Design review of a minibinder against a Dyadobacter BON domain protein

The site on this BON domain-containing protein from Dyadobacter posed a mixed chemical problem: a helix, a charged loop and neighbouring strands, with hydrophobic side chains scattered among acids and histidines. Covering such a surface displaces water from polar groups, which then need new partners.

Target sequence, possibly one domain of the protein: MTTCIPDLAITEQISSILHRDVRIPEQDIHMSVHDGWVLLEGHVDFEADRQLVQTRIENVAGVCRITNNLTYPRQTSI

Starting minibinder, 76 residues: MIESAKQLGNVYVAKFASEDGKRPVYLAAAHDNGKGVWVTLGATAESVLEKIREYAREKDPEFAEEILAKIEELLS

Backbone model:
């Protein structure tokens, strides 16, 4: 069935977003896209990065559901 | 911006240039024949292709076996 934006287009959009907003070489992010379901795994530097990645991916055409298993250290400097 | 990209069947690798001339970022993706895409990010093309193979092997060994030959050819 001809349906959604190709999964490669989804990955290119995700990569562009992550490249702009998050320092990729400094973080350990893995994802899988499966029938419009994105699974995020790995580690980010900050809680805000975890939420930002999810928010950015939610707006990608073809993404229907996200499971966000990204982790982050709880350490903050006050 | 994508600086360069290669694709062999359902396996894709791309290089992104840094805005400030910092180290480039690579992405590897493996498309599961219309079911989904495995994606990894890293500092080199070899790294991301190795990561996507190992990630796929952990989650879906049948799919990982299917893409292995394509990954090896892209690395050669």
């Amino acid at each position: 069935m001809t349906t959604c934006i190709p999964d490669l287009a989804i990955t290119e959009q995700i990569s562009s977003i992550l490249h702009r907003d998050v320092r990729i070489p400094e973080q350990d992010i893995h994802m899988s896209v499966h029938d419009g379901w994105v699974l995020l795994e790995g580690h980010v530097d900050f809680e805000a990065d975890r939420q930002l990645v999810q928010t950015r991916i939610e707006n990608v055409a073809g993404v229907c559901r996200i499971t966000n298993n990204l982790t982050y250290p709880r350490q903050t400097s006050i | 911006m994508i600086e360069s990209a290669k694709q062999l069947g359902n396996v894709y690798v791309a290089k992104f240039a840094s805005e400030d001339g910092k180290r480039p970022v690579y992405l590897a993706a493996a498309h599961d024949n219309g079911k989904g895409v495995w994606v990894t990010l890293g500092a080199t093309a070899e790294s991301v292709l190795e990561k996507i193979r190992e990630y796929a092997r952990e989650k879906d060994p049948e799919f990982a076996e299917e893409i292995l030959a394509k990954i090896e050819e892209l690395l050669s």

Every structure and binding outcome described here was computed, and none was measured. A script chose the swaps, and each mutant was compared with the working design, meaning the best one up to that point.

1. The first swap was V to A at position 39, in binder strand 4. The starting design had no reliable placement on the target, so the valine had no assignable contacts. The mutant was predicted to bind more tightly and became the working design. A39 made a backbone hydrogen bond with the backbone of target M31, suggesting that a smaller side chain let the two strands pair.

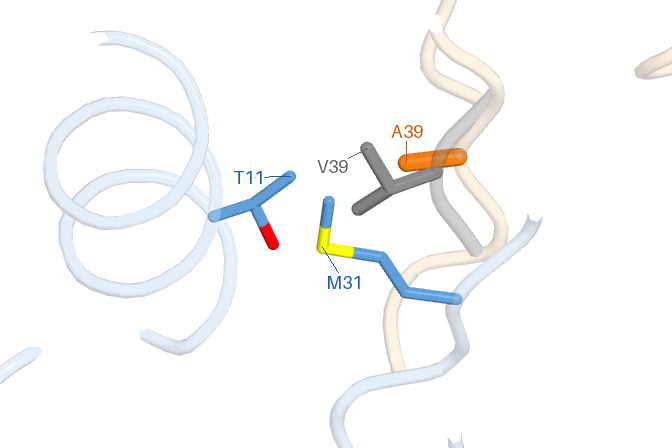
V to A at position 39, with the old side chain in gray, the new one in orange, and target T11 and M31 in blue. The close-ups each come from a single predicted structure, whose polar contacts are dashed; the text follows the consensus of the predictions, so the two can differ.

2. H to I at position 31 replaced a strand 3 histidine that had no persistent target contact. The swap was expected to enhance affinity and was kept. Isoleucine only grazed target L8, so contacts explained little; its preference for strands may have steadied the binder's sheet.

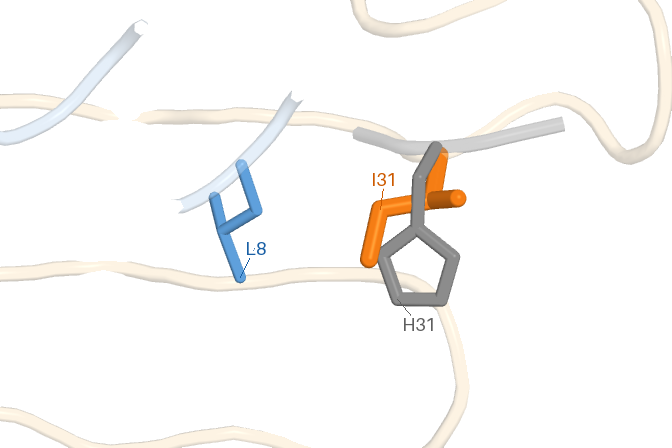
H to I at position 31, beside target L8.

3. W to Y at position 38 changed a strand 4 ring that rested on target S32. Predicted binding was essentially unchanged, and tryptophan stayed. Tyrosine lay against the same serine, so the larger ring apparently offered nothing extra.

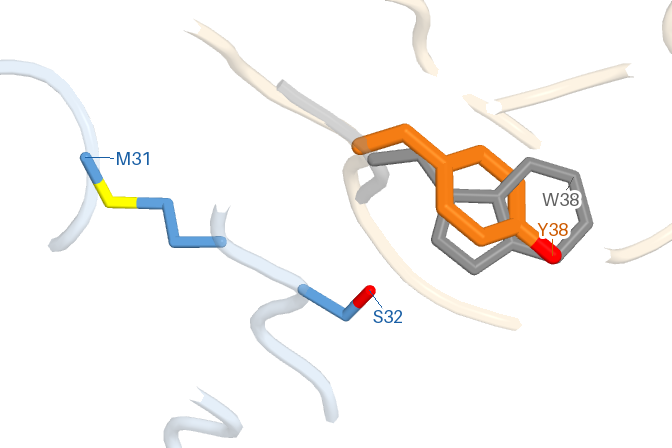
W to Y at position 38, with target M31 and S32.

4. V to P at position 25 altered a strand 3 residue packed against target H19. The result was a predicted loss, and valine was retained. Proline only brushed H19, and binder L27 left target T11, although binder I2 and R23 found new contacts. Lacking an amide hydrogen, proline probably distorted the strand.

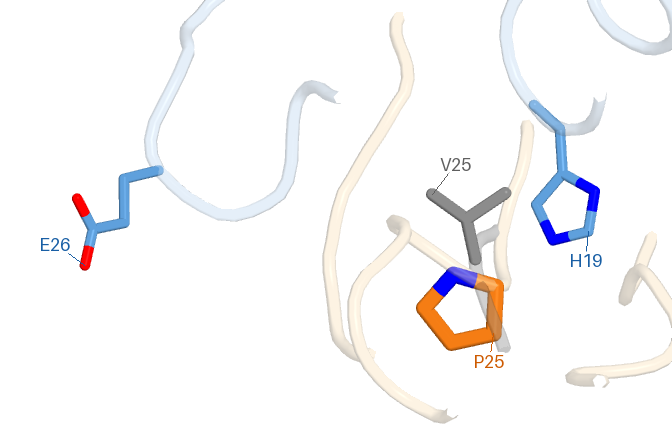
V to P at position 25, with target H19 and E26.

5. W to M at position 38 exchanged the ring on target S32 for a flexible chain. Expected affinity stayed about level, leaving the working design unchanged. Methionine skimmed target M31 and S32. Binder A39 gained packing on M31, while binder L27 lost target T11 and binder L41 lost its backbone bond to target I29. These shifts may have offset one another.

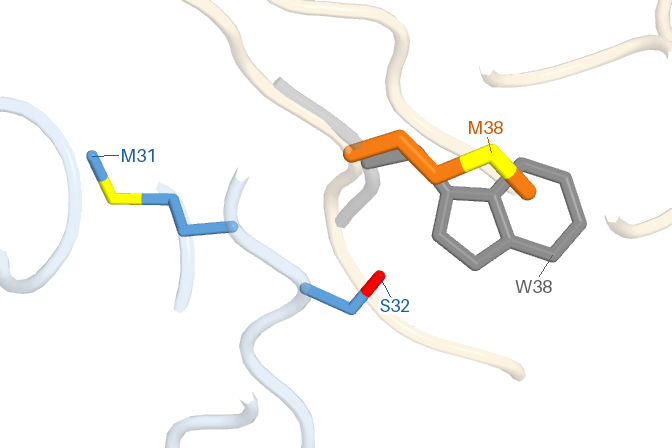
W to M at position 38, with target M31 and S32.

6. This mutant combined D to N at position 20, W to H at position 38 and T to S at position 40. The loop aspartate had no steady partner, tryptophan lay on target S32, and threonine hydrogen-bonded to the target I29 backbone and to H30, which it also packed against. The mutant was predicted to bind more tightly, and all three swaps were carried forward. N20 hydrogen-bonded to the backbone of target R20, H38 to target S32 and S40 to target H30. Binder K22 gained a bond to the target H19 backbone, while binder L41 left target S15. Better polar matching was a plausible cause, though no single swap could be credited.

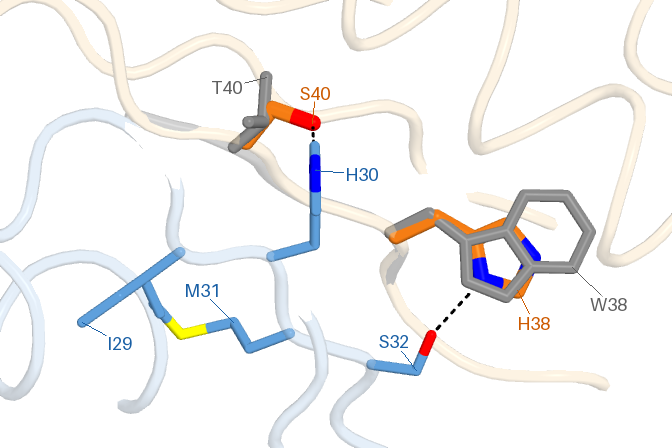
T to S at position 40 and W to H at position 38, with target I29, H30, M31 and S32.

7. Y to F at position 55 removed the hydroxyl from a helix 1 tyrosine that packed against target H30, M31 and E41 and hydrogen-bonded to S32 and E41. The swap was expected to reduce affinity and was dropped. Phenylalanine kept only H30, although binder S40 and L41 gained packing. The hydroxyl probably both supplied the bonds and positioned the ring.

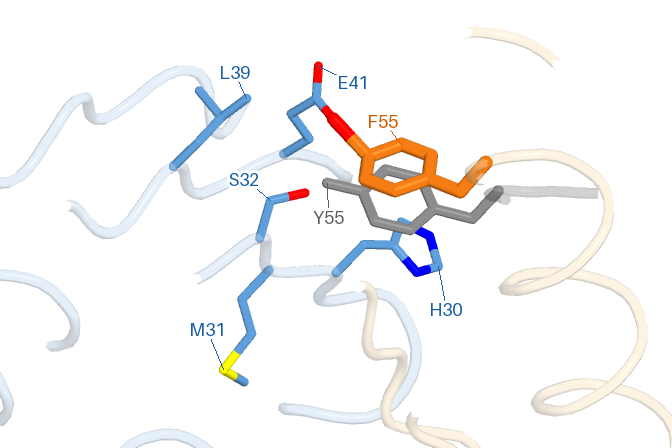
Y to F at position 55, with target H30, M31, S32, L39 and E41.

8. N to W at position 20, V to L at position 25 and I to F at position 31 came together. Asparagine had bonded to the target R20 backbone, valine lay against target H19 and E26, and isoleucine grazed target L8. A large predicted loss followed, and none was kept. Tryptophan packed on R20 without the bond, leucine kept valine's partners, and phenylalanine pressed on L8. Binder L27, G34 and Y55 lost contacts, suggesting that the combined bulk shifted the interface.

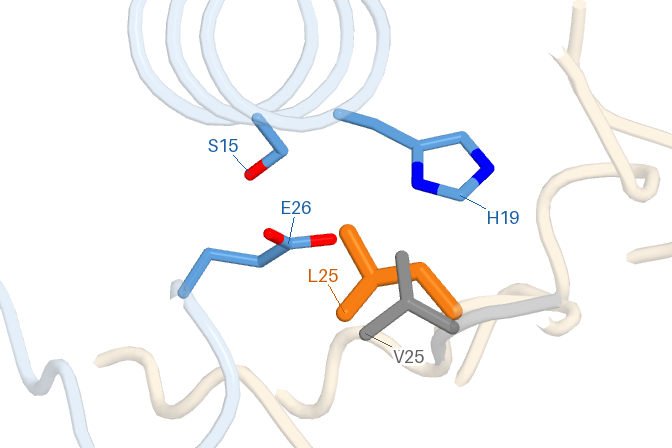
V to L at position 25, with target S15, H19 and E26.

9. The next mutant carried K to L at position 22, G to S at position 34 and V to N at position 37. The loop lysine had hydrogen-bonded to the backbones of target L18, H19, D21 and I24, packed against H19, D21 and V22, and formed a salt bridge with E26. Glycine's backbone bonded to target H34; valine lay against target D7, L8 and T11 and paired backbones with V33. The mutant was predicted to bind far more weakly and was discarded. It could not be placed reliably on the target. Losing a charged anchor and a hydrophobic contact together was a plausible cause, but the swaps were not separated.

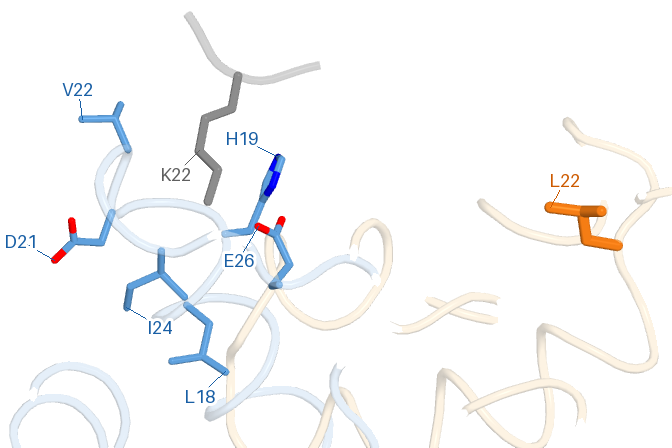
K to L at position 22, with the mutant laid onto the earlier design's pose beside target L18, H19, D21, V22, I24 and E26.

10. F to R at position 63 changed a helix 2 residue with no lasting target contact. This brought a predicted loss, so phenylalanine stayed. Arginine found no partner either, but binder K51 lost its bond to the target Q27 backbone and binder Y55 lost packing on target H30 and M31. The charge may have disturbed the packing of the binder's own helices.

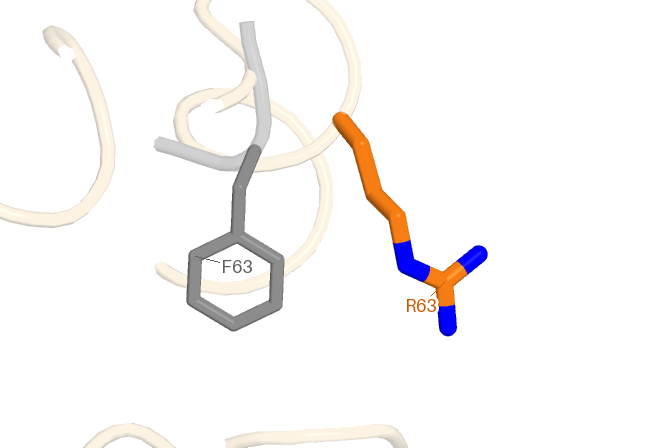
F to R at position 63, with the old binder laid onto the new pose and no target residue near enough to draw.

11. L to F at position 27 was combined with A to V at position 39 and L to S at position 41. L27 had rested on target T11, E12 and S15. A39 and L41 paired backbones with target M31 and I29, respectively, and L41 also touched target E26. The set was expected to reduce affinity sharply and was rejected. Both backbone bonds survived and valine packed against T11 and M31, but phenylalanine lost T11, serine lost E26, and binder Y12 lost target E12. Crowding near the target helix and the loss of leucine's bulk could both have contributed.

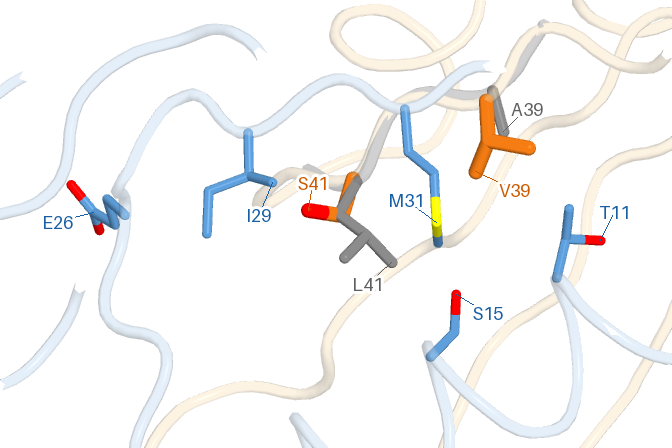
A to V at position 39 and L to S at position 41, with target T11, S15, E26, I29 and M31.

12. I to M at position 2 replaced a loop residue that lightly touched target E12. The mutant was predicted to bind more weakly and was set aside. Methionine held no target contact, binder Y12 left target L8, and binder N20 gained target V22. These small changes did not clearly explain the result.

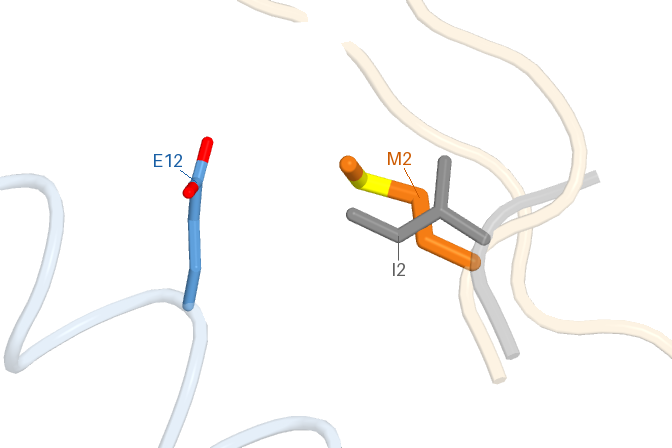
I to M at position 2, near target E12.

13. N to E at position 20 put an acid in place of the amide bonded to the target R20 backbone. The outcome was a predicted loss, and asparagine remained. Glutamate had no steady partner, binder E19 lost packing on R20, and binder K22 lost its bonds to target L18 and H19. A carboxylate cannot donate a hydrogen bond as an amide can, which may have loosened the binder loop.

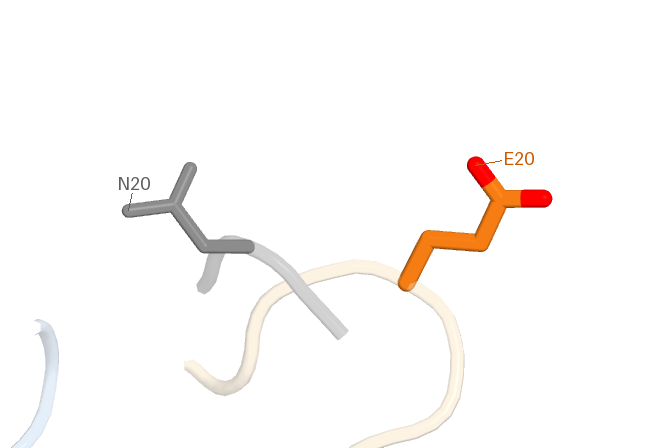
N to E at position 20, with the old binder laid onto the new pose and no target residue within drawing range.

14. N to D at position 20, A to V at position 39 and S to T at position 40 restored starting residues. The outgoing residues had hydrogen-bonded to target R20, M31 and H30, respectively. The predicted loss was large, and the working design stood. Aspartate made no stable contact, and binder K22 again lost target L18 and H19. Valine kept the backbone bond and added packing on target T11 and M31, while threonine touched H30 without bonding. Lost polar contacts and crowding at position 39 probably acted together.

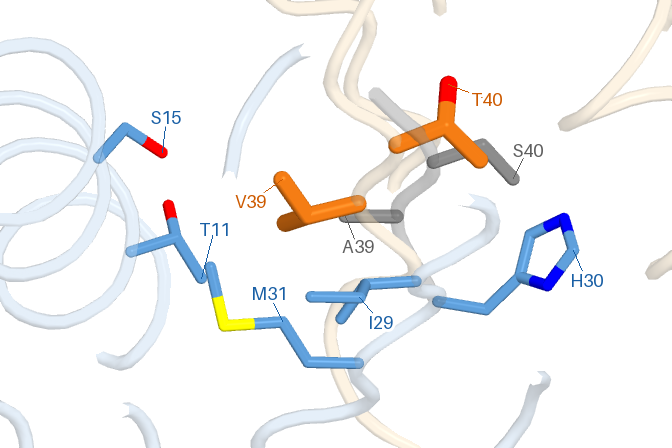
A to V at position 39 and S to T at position 40, with target T11, S15, I29, H30 and M31.

15. G to R at position 36 added a long side chain where strand 4 had skimmed target D7, V33 and H34. It was expected to reduce affinity and was not kept. Arginine lay against H34, but binder G34 lost its backbone bond to that histidine, and binder E19 and Y55 lost packing. Glycine probably allowed a closer approach.

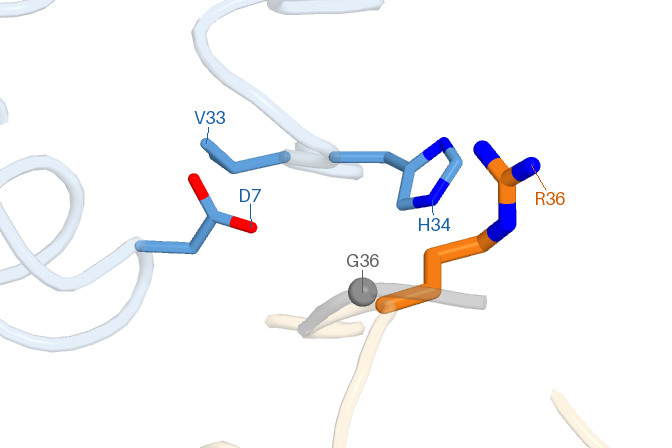
G to R at position 36, with target D7, V33 and H34.

16. S to F at position 40 replaced the serine hydrogen-bonded to target H30. The mutant was predicted to bind more weakly, so serine stayed. Phenylalanine packed against H30, while binder K51 lost that histidine and binder Y55 lost target M31 and S32. The ring seemed to intrude on space used by helix 1.

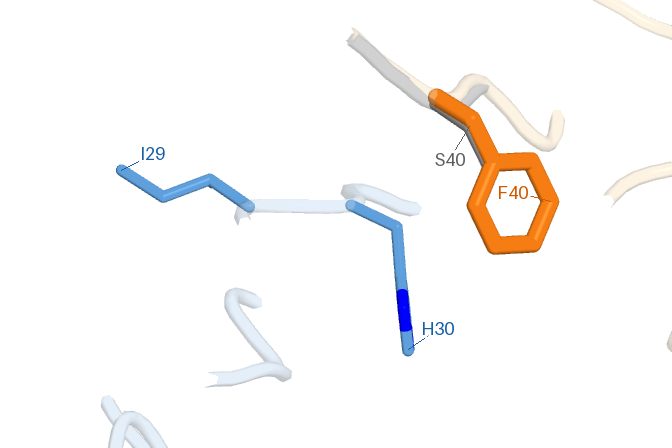
S to F at position 40, with target I29 and H30.

17. L to R at position 41 changed the residue that touched target E26 and paired backbones with target I29. A predicted loss left leucine in place. Arginine kept the pairing, hydrogen-bonded to target S15 and packed against S15 and M31. However, binder K22 lost its salt bridge to E26 and its packing on target D21 and V22, perhaps displaced by the nearby positive charge.

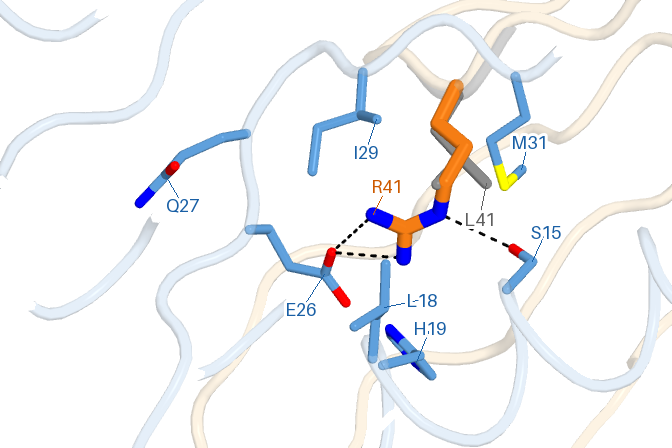
L to R at position 41, with target S15, L18, H19, E26, Q27, I29 and M31.

18. K to I at position 22 came with K to T at position 35 and S to V at position 40. K22 had bonded to the target backbone around the helix end and to target E26, K35 grazed target H34, and S40 bonded to target H30. The mutant was predicted to bind much more weakly and was dropped. Isoleucine only brushed target R20 and V22, threonine skimmed target V33 and H34, and valine packed against H30. Binder H38 gained a bond to H30, but binder N20 and G34 lost their hydrogen bonds. Removing the K22 network probably contributed, although that swap was never tested alone.

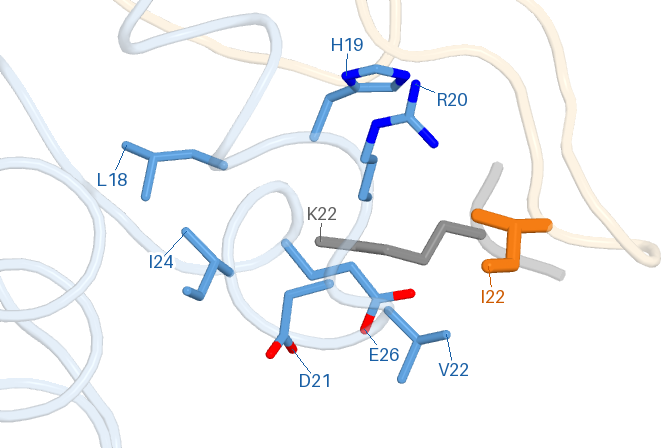
K to I at position 22, with target L18, H19, R20, D21, V22, I24 and E26.

The best design overall was mutant 6, which had a confidently modelled interface and was predicted to bind far more tightly than the start. It carried D to N at position 20, H to I at position 31, W to H at position 38, V to A at position 39 and T to S at position 40.

Final sequence: MIESAKQLGNVYVAKFASENGKRPVYLAAAIDNGKGVHASLGATAESVLEKIREYAREKDPEFAEEILAKIEELLS

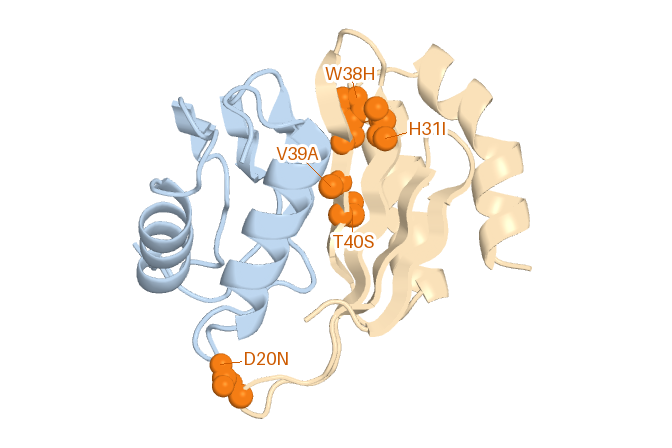
The whole final complex, with the target in pale blue, the binder in pale orange and side chains that differ from the start as orange spheres.

The predictions favored a binder strand whose positions 37, 39 and 41 paired with the backbones of target V33, M31 and I29. Along it, they favored glycine at 36, hydrophobic side chains at 37 and 41, alanine at 39 and a small hydroxyl at 40, while position 38 tolerated several chemistries. From helix 1, binder Y55 offered its hydroxyl to target S32 and E41, and binder K51 and K59 formed salt bridges with target D28 and E41.

Over the target helix, the favored surface was aromatic and aliphatic: binder Y12, F16, V25 and L27, with I31 at the edge. At the helix end it turned polar, with binder E19 pairing with target R20, a neutral amide at position 20, and a lysine at 22 reaching both the target backbone and target E26.

The predictions argued against acids at binder position 20, proline at 25, bulk at 36, 39 or 40, arginine at 41 or 63, methionine at 2 and removal of the hydroxyl at 55. Added packing was generally a poor trade when it cost an established hydrogen bond or salt bridge.